# Mutating a nanobody against a Caulobacter RelE/ParE family toxin

The target was a type II toxin-antitoxin system RelE/ParE family toxin from Caulobacter.

Target sequence: MPPAAVAPQARRELLAASTWISGDSPRAALRLMETFLAAADALGRNPHLGQEQPDIVRPPYRLLRLRGFPYVLAYDPSRNPPVIARVLHGARDLAEALKSL

Starting nanobody, numbered sequentially along the chain: QVQLQESGGGLVQPGGSLRLSCAASGSTVSINSVGWYRQAPGKQREPVAISYLGGDTSYAEPVKGRFTISRDNAQNKVYLQMNSLKPEDTAVYYCWLDPRNSFYASWGQGTQVTVSS

Predicted starting complex, target first:
Amino acid sequence: MPPAAVAPQARRELLAASTWISGDSPRAALRLMETFLAAADALGRNPHLGQEQPDIVRPPYRLLRLRGFPYVLAYDPSRNPPVIARVLHGARDLAEALKSL
Amino acid sequence: QVQLQESGGGLVQPGGSLRLSCAASGSTVSINSVGWYRQAPGKQREPVAISYLGGDTSYAEPVKGRFTISRDNAQNKVYLQMNSLKPEDTAVYYCWLDPRNSFYASWGQGTQVTVSS
Repeated sequence: MPPAAVAPQARRELLAASTWISGDSPRAALRLMETFLAAADALGRNPHLGQEQPDIVRPPYRLLRLRGFPYVLAYDPSRNPPVIARVLHGARDLAEALKSL
Repeated sequence: QVQLQESGGGLVQPGGSLRLSCAASGSTVSINSVGWYRQAPGKQREPVAISYLGGDTSYAEPVKGRFTISRDNAQNKVYLQMNSLKPEDTAVYYCWLDPRNSFYASWGQGTQVTVSS
């Protein structure tokens, strides 16, 4: 099963997160990238791995927390492969950030 | 339901120091990423310091070398040591734990830090 695809905005957001972390810890930035790629692979195998949260993001989008990092993926499981649309810090108002999807 | 209680703020002169404390309940500090955020009047809440699982940390550029985030896992607390304070550091400071079983951020009242002569 191919991994989930990464939309341009999610790619930019992942790069920004990695850059923020690498300013103090290149090791942690590498772990973030490895964790993200593992999540993309898992979503390719199981598109419904994340959770529906209609109060935060409209269907069919789902949310998936990255393990060990305070980031949340918003993705479309109905695409083939699934598409990761956003990579957002969990401290943000996610409903506000995701209303444009 | 995570509850966060910030304390340790106050009025301090430029160059001074403060230590902020955050008591957490409903979540466990030792198994979460934790952080400090601040919000100055009329501005958006911004990250200040983040501590990740595994011990790595990240700091906002304006506070690097002056602020240090730390944890006390036994007491389930997070700290922010703030040295060499500047007027630009004036804000309400909020602690944050990565919400493992919710996608909604919960914020306490925060603690006011005012750096003024």

All structures were generated by a model and all effects on binding were predicted from them, so nothing here was measured.

## Candidate 1: Y52H/Y59F/F103Y

The nanobody's Tyr52, in CDR2, lay against the toxin's Ile21, Phe69 and Pro70, while Tyr59 touched the toxin's Asp24 and hydrogen-bonded to it through the backbone. Phe103, in CDR3, nestled among the toxin's Gln51, Gln53, Ile56, Leu63, Arg65 and Val72. Mutating all three gave a far poorer predicted binder. No reliable complex emerged, and the loss could not be assigned to any one mutation.

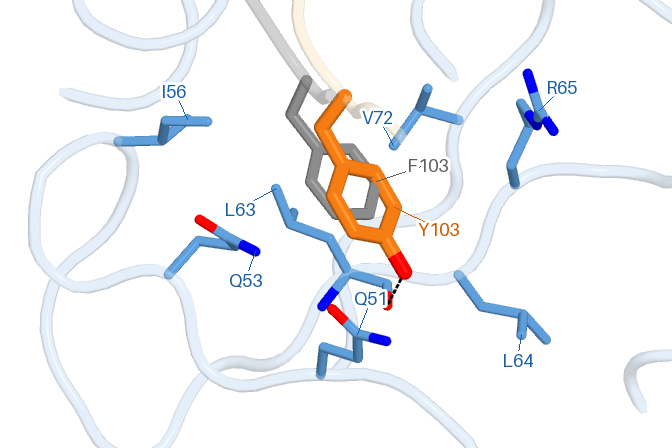
F103Y is shown with toxin residues including Ile56, Leu63, Arg65 and Val72, with the old side chain gray, the new one orange and the toxin's residues blue. Dashes in these pictures mark polar contacts in a single prediction; a bond that most other predictions lack is treated as absent in the text.

## Candidate 2: Y52F

This mutation removed the hydroxyl from Tyr52, which contacted the toxin's Ile21, Phe69 and Pro70. The candidate underperformed in silico. Phe52 kept those contacts, but the nanobody's Leu53 lost its backbone hydrogen bond to the toxin's Arg31, while Ser58 gained hydrogen bonds to the toxin's Asp24 and Trp20 backbone. The hydroxyl may have helped seat CDR2, although these mixed changes did not clearly explain the result.

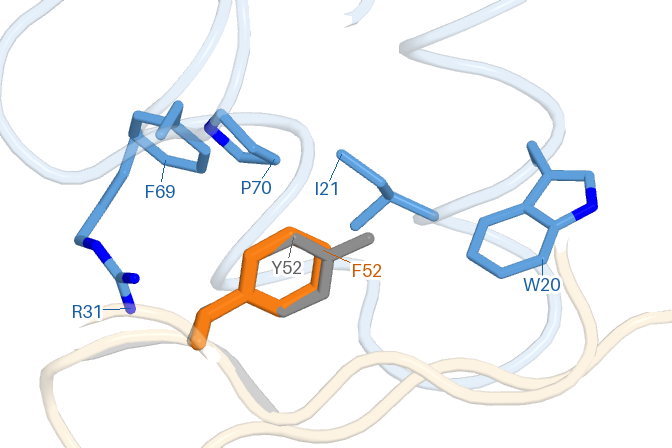
Y52F is shown with the toxin's Trp20, Ile21, Arg31, Phe69 and Pro70.

## Candidate 3: S33A/I50L/D98I

Ser33, in CDR1, hydrogen-bonded to the backbone of the toxin's Gly68 and touched its Pro70. Ile50, in CDR2, only grazed the toxin's Trp20 and His89, and Asp98, in CDR3, formed a salt bridge with the toxin's Arg65 and also touched Pro70. The predicted effect was strongly negative, and the binder could not be placed with confidence. Removing the charge pair was one possible cause, but this combination could not establish it.

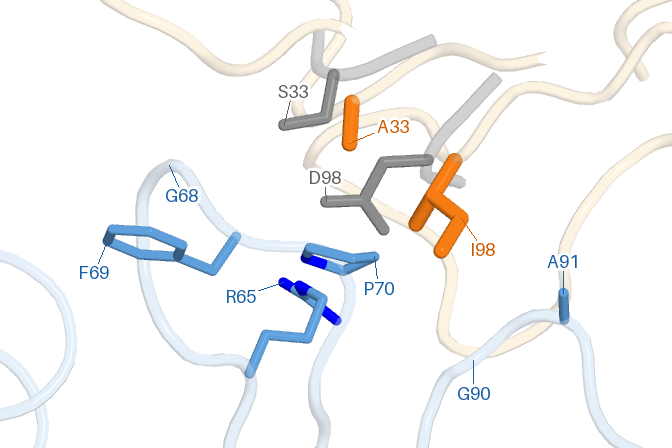
D98I and S33A are shown with toxin residues including Arg65, Gly68 and Pro70.

## Candidate 4: F103L

Leucine replaced the CDR3 ring that sat between the toxin's hydrophobic Ile56, Leu63 and Val72 and its Gln51, Gln53 and Arg65. The candidate was expected to be a much weaker binder, and its position on the toxin was uncertain. Leucine is hydrophobic too, so the site probably also depended on the size and flat shape of phenylalanine.

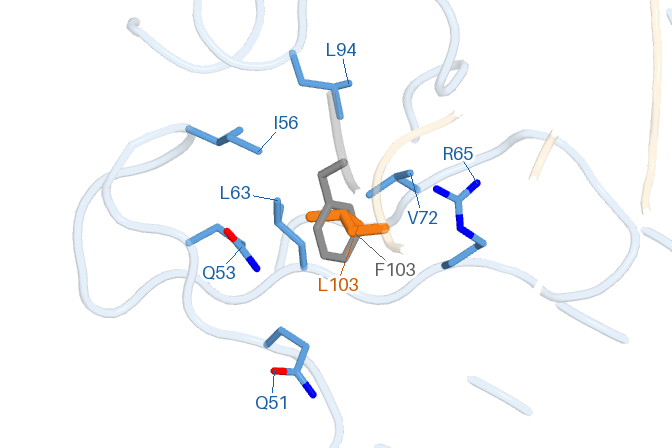
F103L is shown with toxin residues including Ile56, Leu63, Arg65 and Val72.

## Candidate 5: Y52V

Valine took the place of Tyr52, whose ring met the toxin's helix at Ile21 and its loop at Phe69 and Pro70. This candidate underperformed badly in silico and yielded no dependable binding geometry. A short, branched side chain probably could not span the helix and loop, which would explain why phenylalanine had cost less.

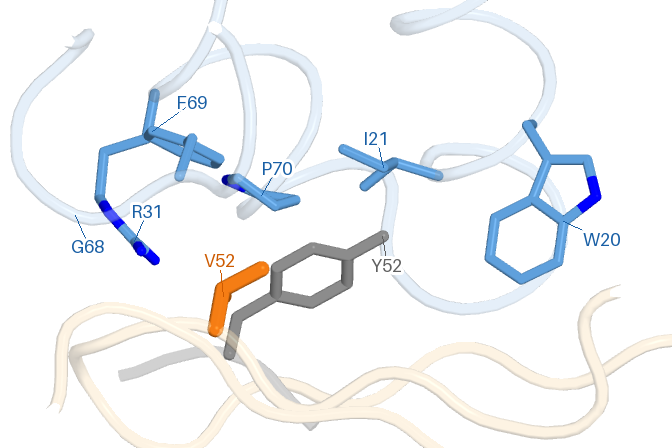
Y52V is shown with toxin residues including Ile21, Phe69 and Pro70.

## Candidate 6: S33M

Ser33 sat against the toxin's Pro70 and hydrogen-bonded to its Gly68 backbone. With methionine there, the nanobody was a much poorer predicted binder. The model found no convincing placement, perhaps because the long side chain had no room so close to the toxin's loop.

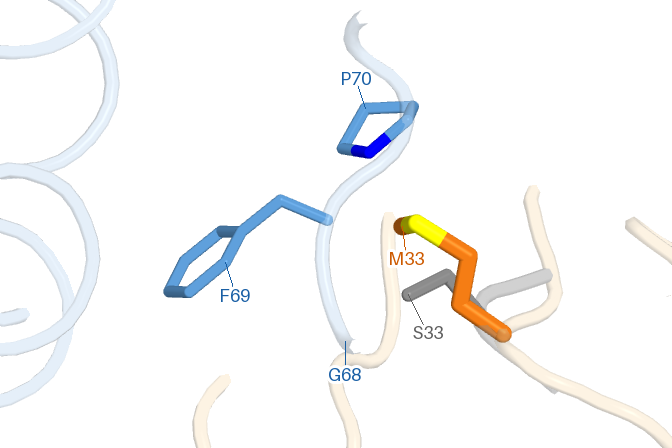
S33M is shown with the toxin's Gly68, Phe69 and Pro70.

## Candidate 7: S33A

Alanine removed the hydroxyl through which Ser33, resting beside the toxin's Pro70, bonded to its Gly68 backbone. The predicted effect was positive, and this became the working design.

Ala33 still touched Pro70, and the neighboring Asn32 now lay against Gly68 and supplied the hydrogen bond. Elsewhere, the nanobody's Tyr37 lost its hydrogen bond to the toxin's His89, and its Asp56 and Ala105 lost packing against the toxin's Ser25 and Ala91, respectively. A small nonpolar group apparently suited the proline ring, with a neighbor taking over the polar role.

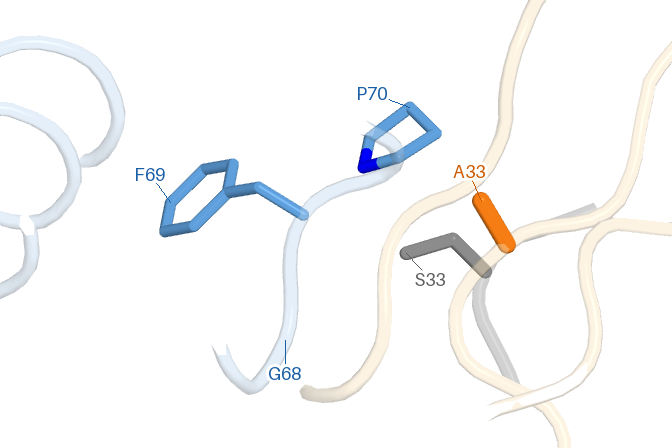
S33A is shown with the toxin's Gly68, Phe69 and Pro70.

## Candidate 8: P99N

Pro99, in CDR3, hydrogen-bonded through its backbone to the toxin's Arg65. With asparagine there, predicted binding was essentially unchanged, and the working design kept proline. Asn99 only brushed Arg65, suggesting that this bond was dispensable, perhaps because the nanobody's Asp98 and Ser102 also engaged that arginine.

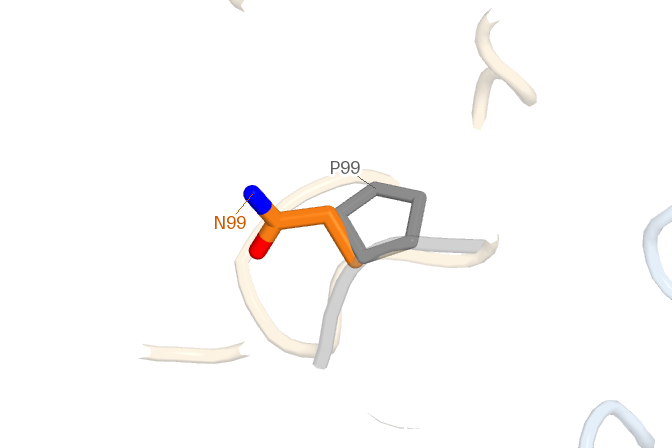
P99N is shown with no toxin residue close enough to be drawn.

## Candidate 9: D98I

This time Asp98, which paired with the toxin's Arg65 and touched its Pro70, was the only residue mutated in the working design. The candidate was expected to bind far more weakly and gave no trustworthy complex. Isoleucine could not balance the arginine's charge, so the salt bridge was probably important. Since S33A alone had helped, D98I also became the likely main cause of the loss in candidate 3, although I50L was never isolated.

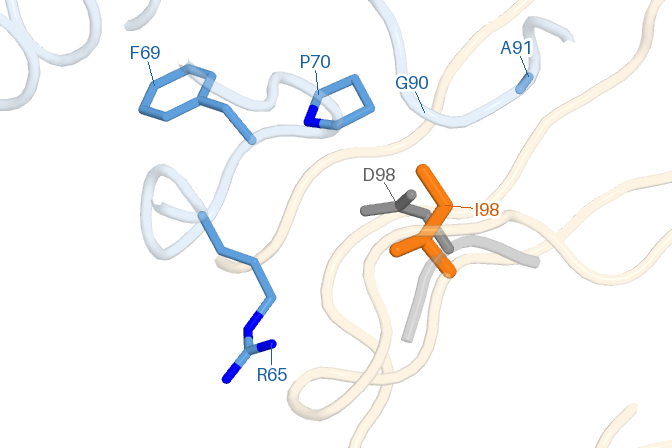
D98I is shown with toxin residues including Arg65, Phe69 and Pro70.

## Candidate 10: Y52I/W96Y/F103I

Three aromatic residues of the nanobody were mutated together. Tyr52 contacted the toxin's Ile21, Phe69 and Pro70; Trp96, in CDR3, covered its Pro70, His89 and Ala91; and Phe103 lay against its Gln51, Gln53, Leu63, Arg65 and Val72. The predicted effect was severely negative, with no well-defined bound arrangement. Shrinking all three probably removed too much packing surface, but their individual shares were unknown.

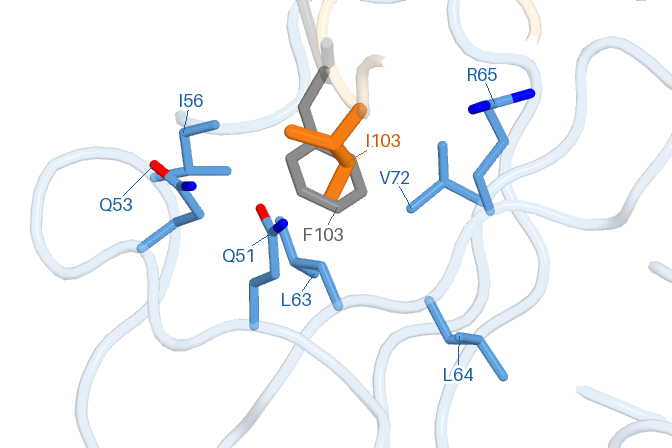
F103I is shown with toxin residues including Ile56, Leu63, Arg65 and Val72.

## Candidate 11: S58L

Ser58, in CDR2, rested against the toxin's helical Trp20. The leucine variant was a far poorer predicted binder.

Leu58 reached the toxin's Trp20, Ile21 and Asp24, and the nanobody's Ile50 also met Trp20. However, the nanobody's Asn32 lost its packing against the toxin's Gly68, and Asp56 lost its hydrogen bond to the toxin's Ser25. Broader contact did not help, possibly because a nonpolar group now crowded the charged Asp24 without offering it a hydrogen bond.

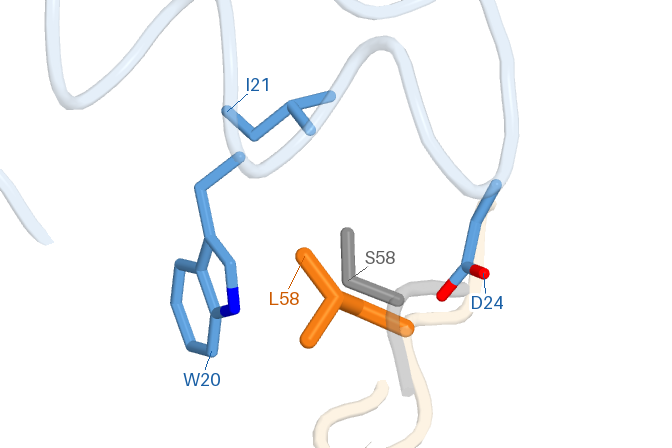
S58L is shown with the toxin's Trp20, Ile21 and Asp24.

## Candidate 12: F103K

Lysine replaced Phe103 amid the toxin's Gln51, Gln53, Leu63, Arg65 and Val72. In silico, the candidate fell far short of the working design.

Lys103 retained only Gln51, and the nanobody's Asp98 slipped off the toxin's Pro70. New contacts from the nanobody's Tyr37 to the toxin's His89, and from Ile50 to the toxin's Trp20, did not compensate. A positive charge was probably unwelcome beside Arg65 and the hydrophobic strand residues.

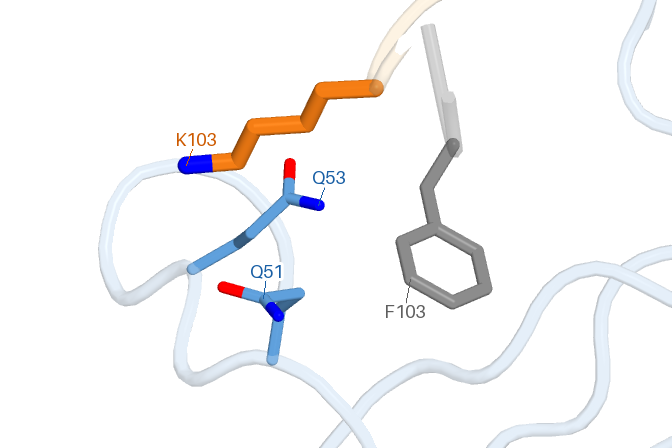
F103K is shown with the toxin's Gln51 and Gln53, with the old binder laid onto the new pose.

## Candidate 13: F103N

Here asparagine was substituted for Phe103, whose partners on the toxin included Gln51, Gln53, Leu63 and Val72. A much weaker binder was expected, and the complex could not be modelled reliably. Although an amide can hydrogen-bond with glutamines, this small polar side chain probably left the hydrophobic part of the site uncovered.

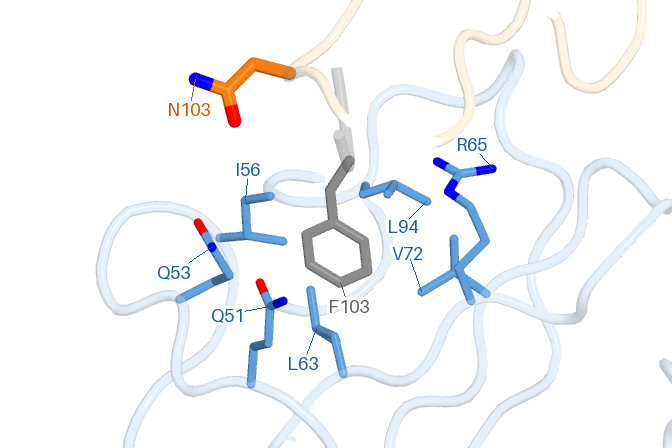
F103N is shown with toxin residues including Gln51, Gln53, Leu63 and Val72, with the variant laid onto the earlier design's pose.

## Candidate 14: L53G

Leu53, in CDR2, leaned on the toxin's Gly68 in the working design. Removing its side chain had a negative predicted effect. Gly53 made a backbone-to-backbone hydrogen bond with Gly68 instead, which apparently did not make up for the lost packing or for glycine's greater flexibility.

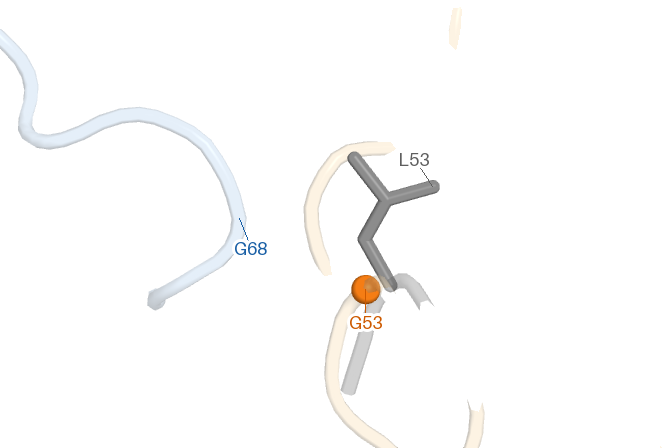
L53G is shown with the toxin's Gly68.

## Candidate 15: T28I/S58N/R100S

Thr28, in CDR1, had no lasting contact with the toxin, Ser58 touched the toxin's Trp20, and Arg100, in CDR3, only skimmed the toxin's Arg65. The candidate outperformed the working design in silico, and all three mutations were carried forward.

Asn58 lay against the toxin's Trp20 and Ile21 and hydrogen-bonded to Asp24 and to both the backbone and side chain of Trp20. Its amide plausibly satisfied polar groups that leucine could not. Ile28 still made no steady contact, and Ser100 remained marginal, although removing a positive charge near Arg65 might have helped. No mutation was tested alone, so the gain belonged to the set.

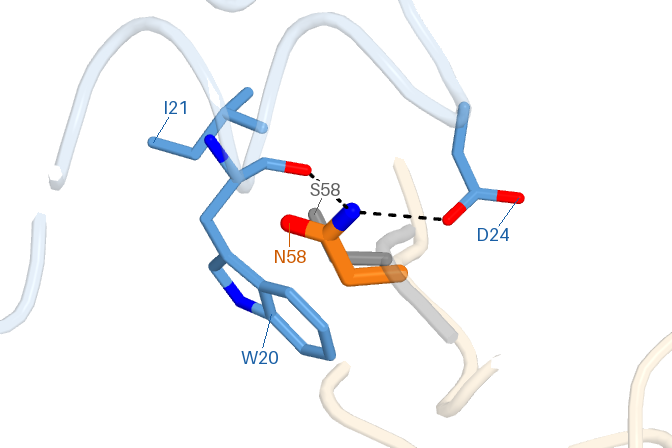
S58N is shown with the toxin's Trp20, Ile21 and Asp24.

## Candidate 16: F103I

Isoleucine alone replaced Phe103, which still contacted the toxin's Gln51, Gln53, Leu63, Arg65 and Val72. The result was a poorer predicted binder.

Ile103 touched the toxin's Ile56 and Leu63 and bonded to Arg65 through its backbone, but no longer reached the glutamines or Val72. Elsewhere, the nanobody's Lys64 lost a hydrogen bond to the toxin's Gly23 backbone, while Asp56 and Asn58 gained contacts with the toxin's Ser25 and Ile21, respectively. Isoleucine seemed to fill only part of the site. It cost less than leucine had, but in a different working design.

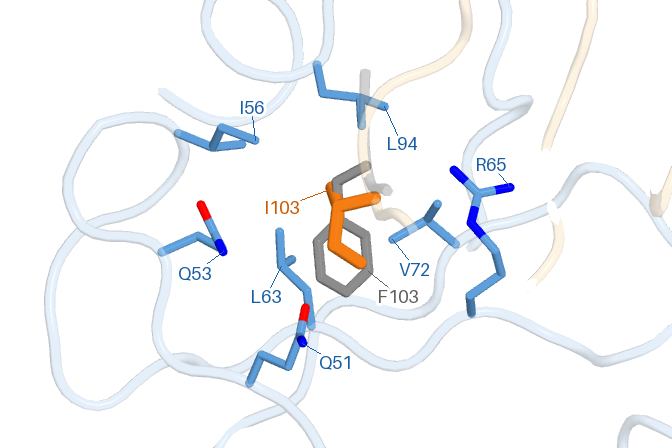
F103I is shown with toxin residues including Ile56, Leu63, Arg65 and Val72.

## Candidate 17: I31V

This mutation trimmed a carbon from Ile31, a CDR1 residue with no persistent toxin contact. The candidate was expected to be a stronger binder and became the working design. Val31 made no steady contact either, so the contacts did not explain the gain, though an indirect effect on the shape of CDR1 was possible.

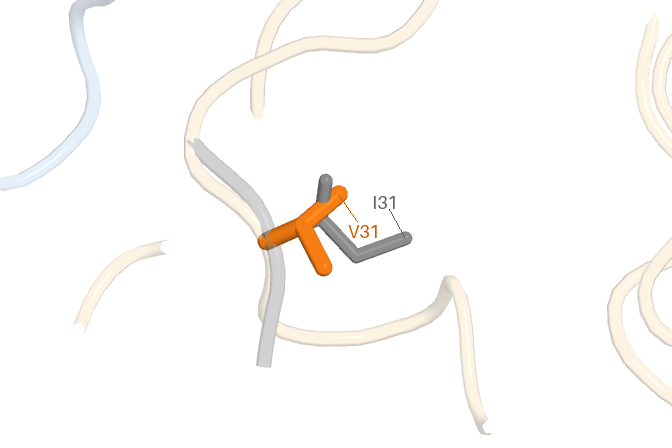
I31V is shown with no toxin residue close enough to be drawn.

## The final design and what the predictions favored

Candidate 17, carrying T28I/I31V/S33A/S58N/R100S, was the best overall. It was a far better predicted binder than the starting nanobody, and its interface was modelled with confidence.

Final sequence: QVQLQESGGGLVQPGGSLRLSCAASGSIVSVNAVGWYRQAPGKQREPVAISYLGGDTNYAEPVKGRFTISRDNAQNKVYLQMNSLKPEDTAVYYCWLDPSNSFYASWGQGTQVTVSS

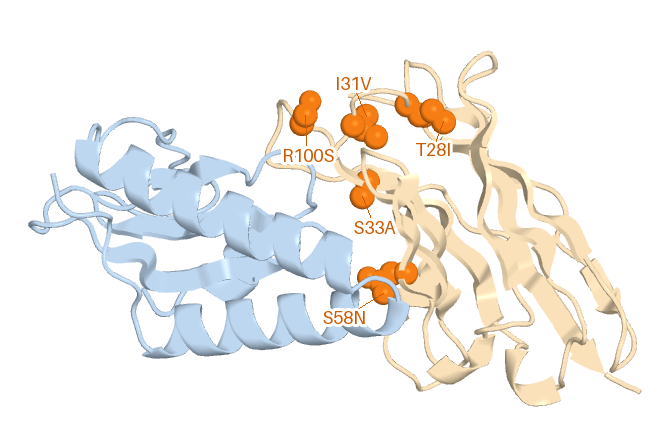
The whole final complex is shown with the toxin pale blue, the nanobody pale orange and the side chains that differ from the start as orange spheres.

Around the toxin's Arg65, the predictions favored a negative charge at nanobody position 98 and phenylalanine at 103, whose ring also covered the toxin's Leu63, Val72 and nearby glutamines. Aliphatic, small polar and positive replacements at 103 all fared worse.

Along the toxin's loop from Gly68 to Pro70, they favored a small nanobody residue at 33, preferably alanine, with Asn32 bonding to the loop's backbone. Tyrosine was preferred at 52 and leucine at 53. The nanobody's Trp96 covered the toxin's Pro70, His89 and Ala91, but was never mutated alone.

Near the toxin's Trp20 and Asp24, the favored design offered polar partners: Asn58, adopted as part of a set, and the framework's Lys64, paired with Asp24. The nanobody's Asp56, never mutated, formed a salt bridge with the toxin's Arg31.

Overall, the predictions favored keeping the aromatic anchors and charge pairs while making modest changes around them, and avoiding bulk at nanobody position 33, a hydrophobic residue such as leucine at 58, and the loss of Tyr52, Asp98 or Phe103.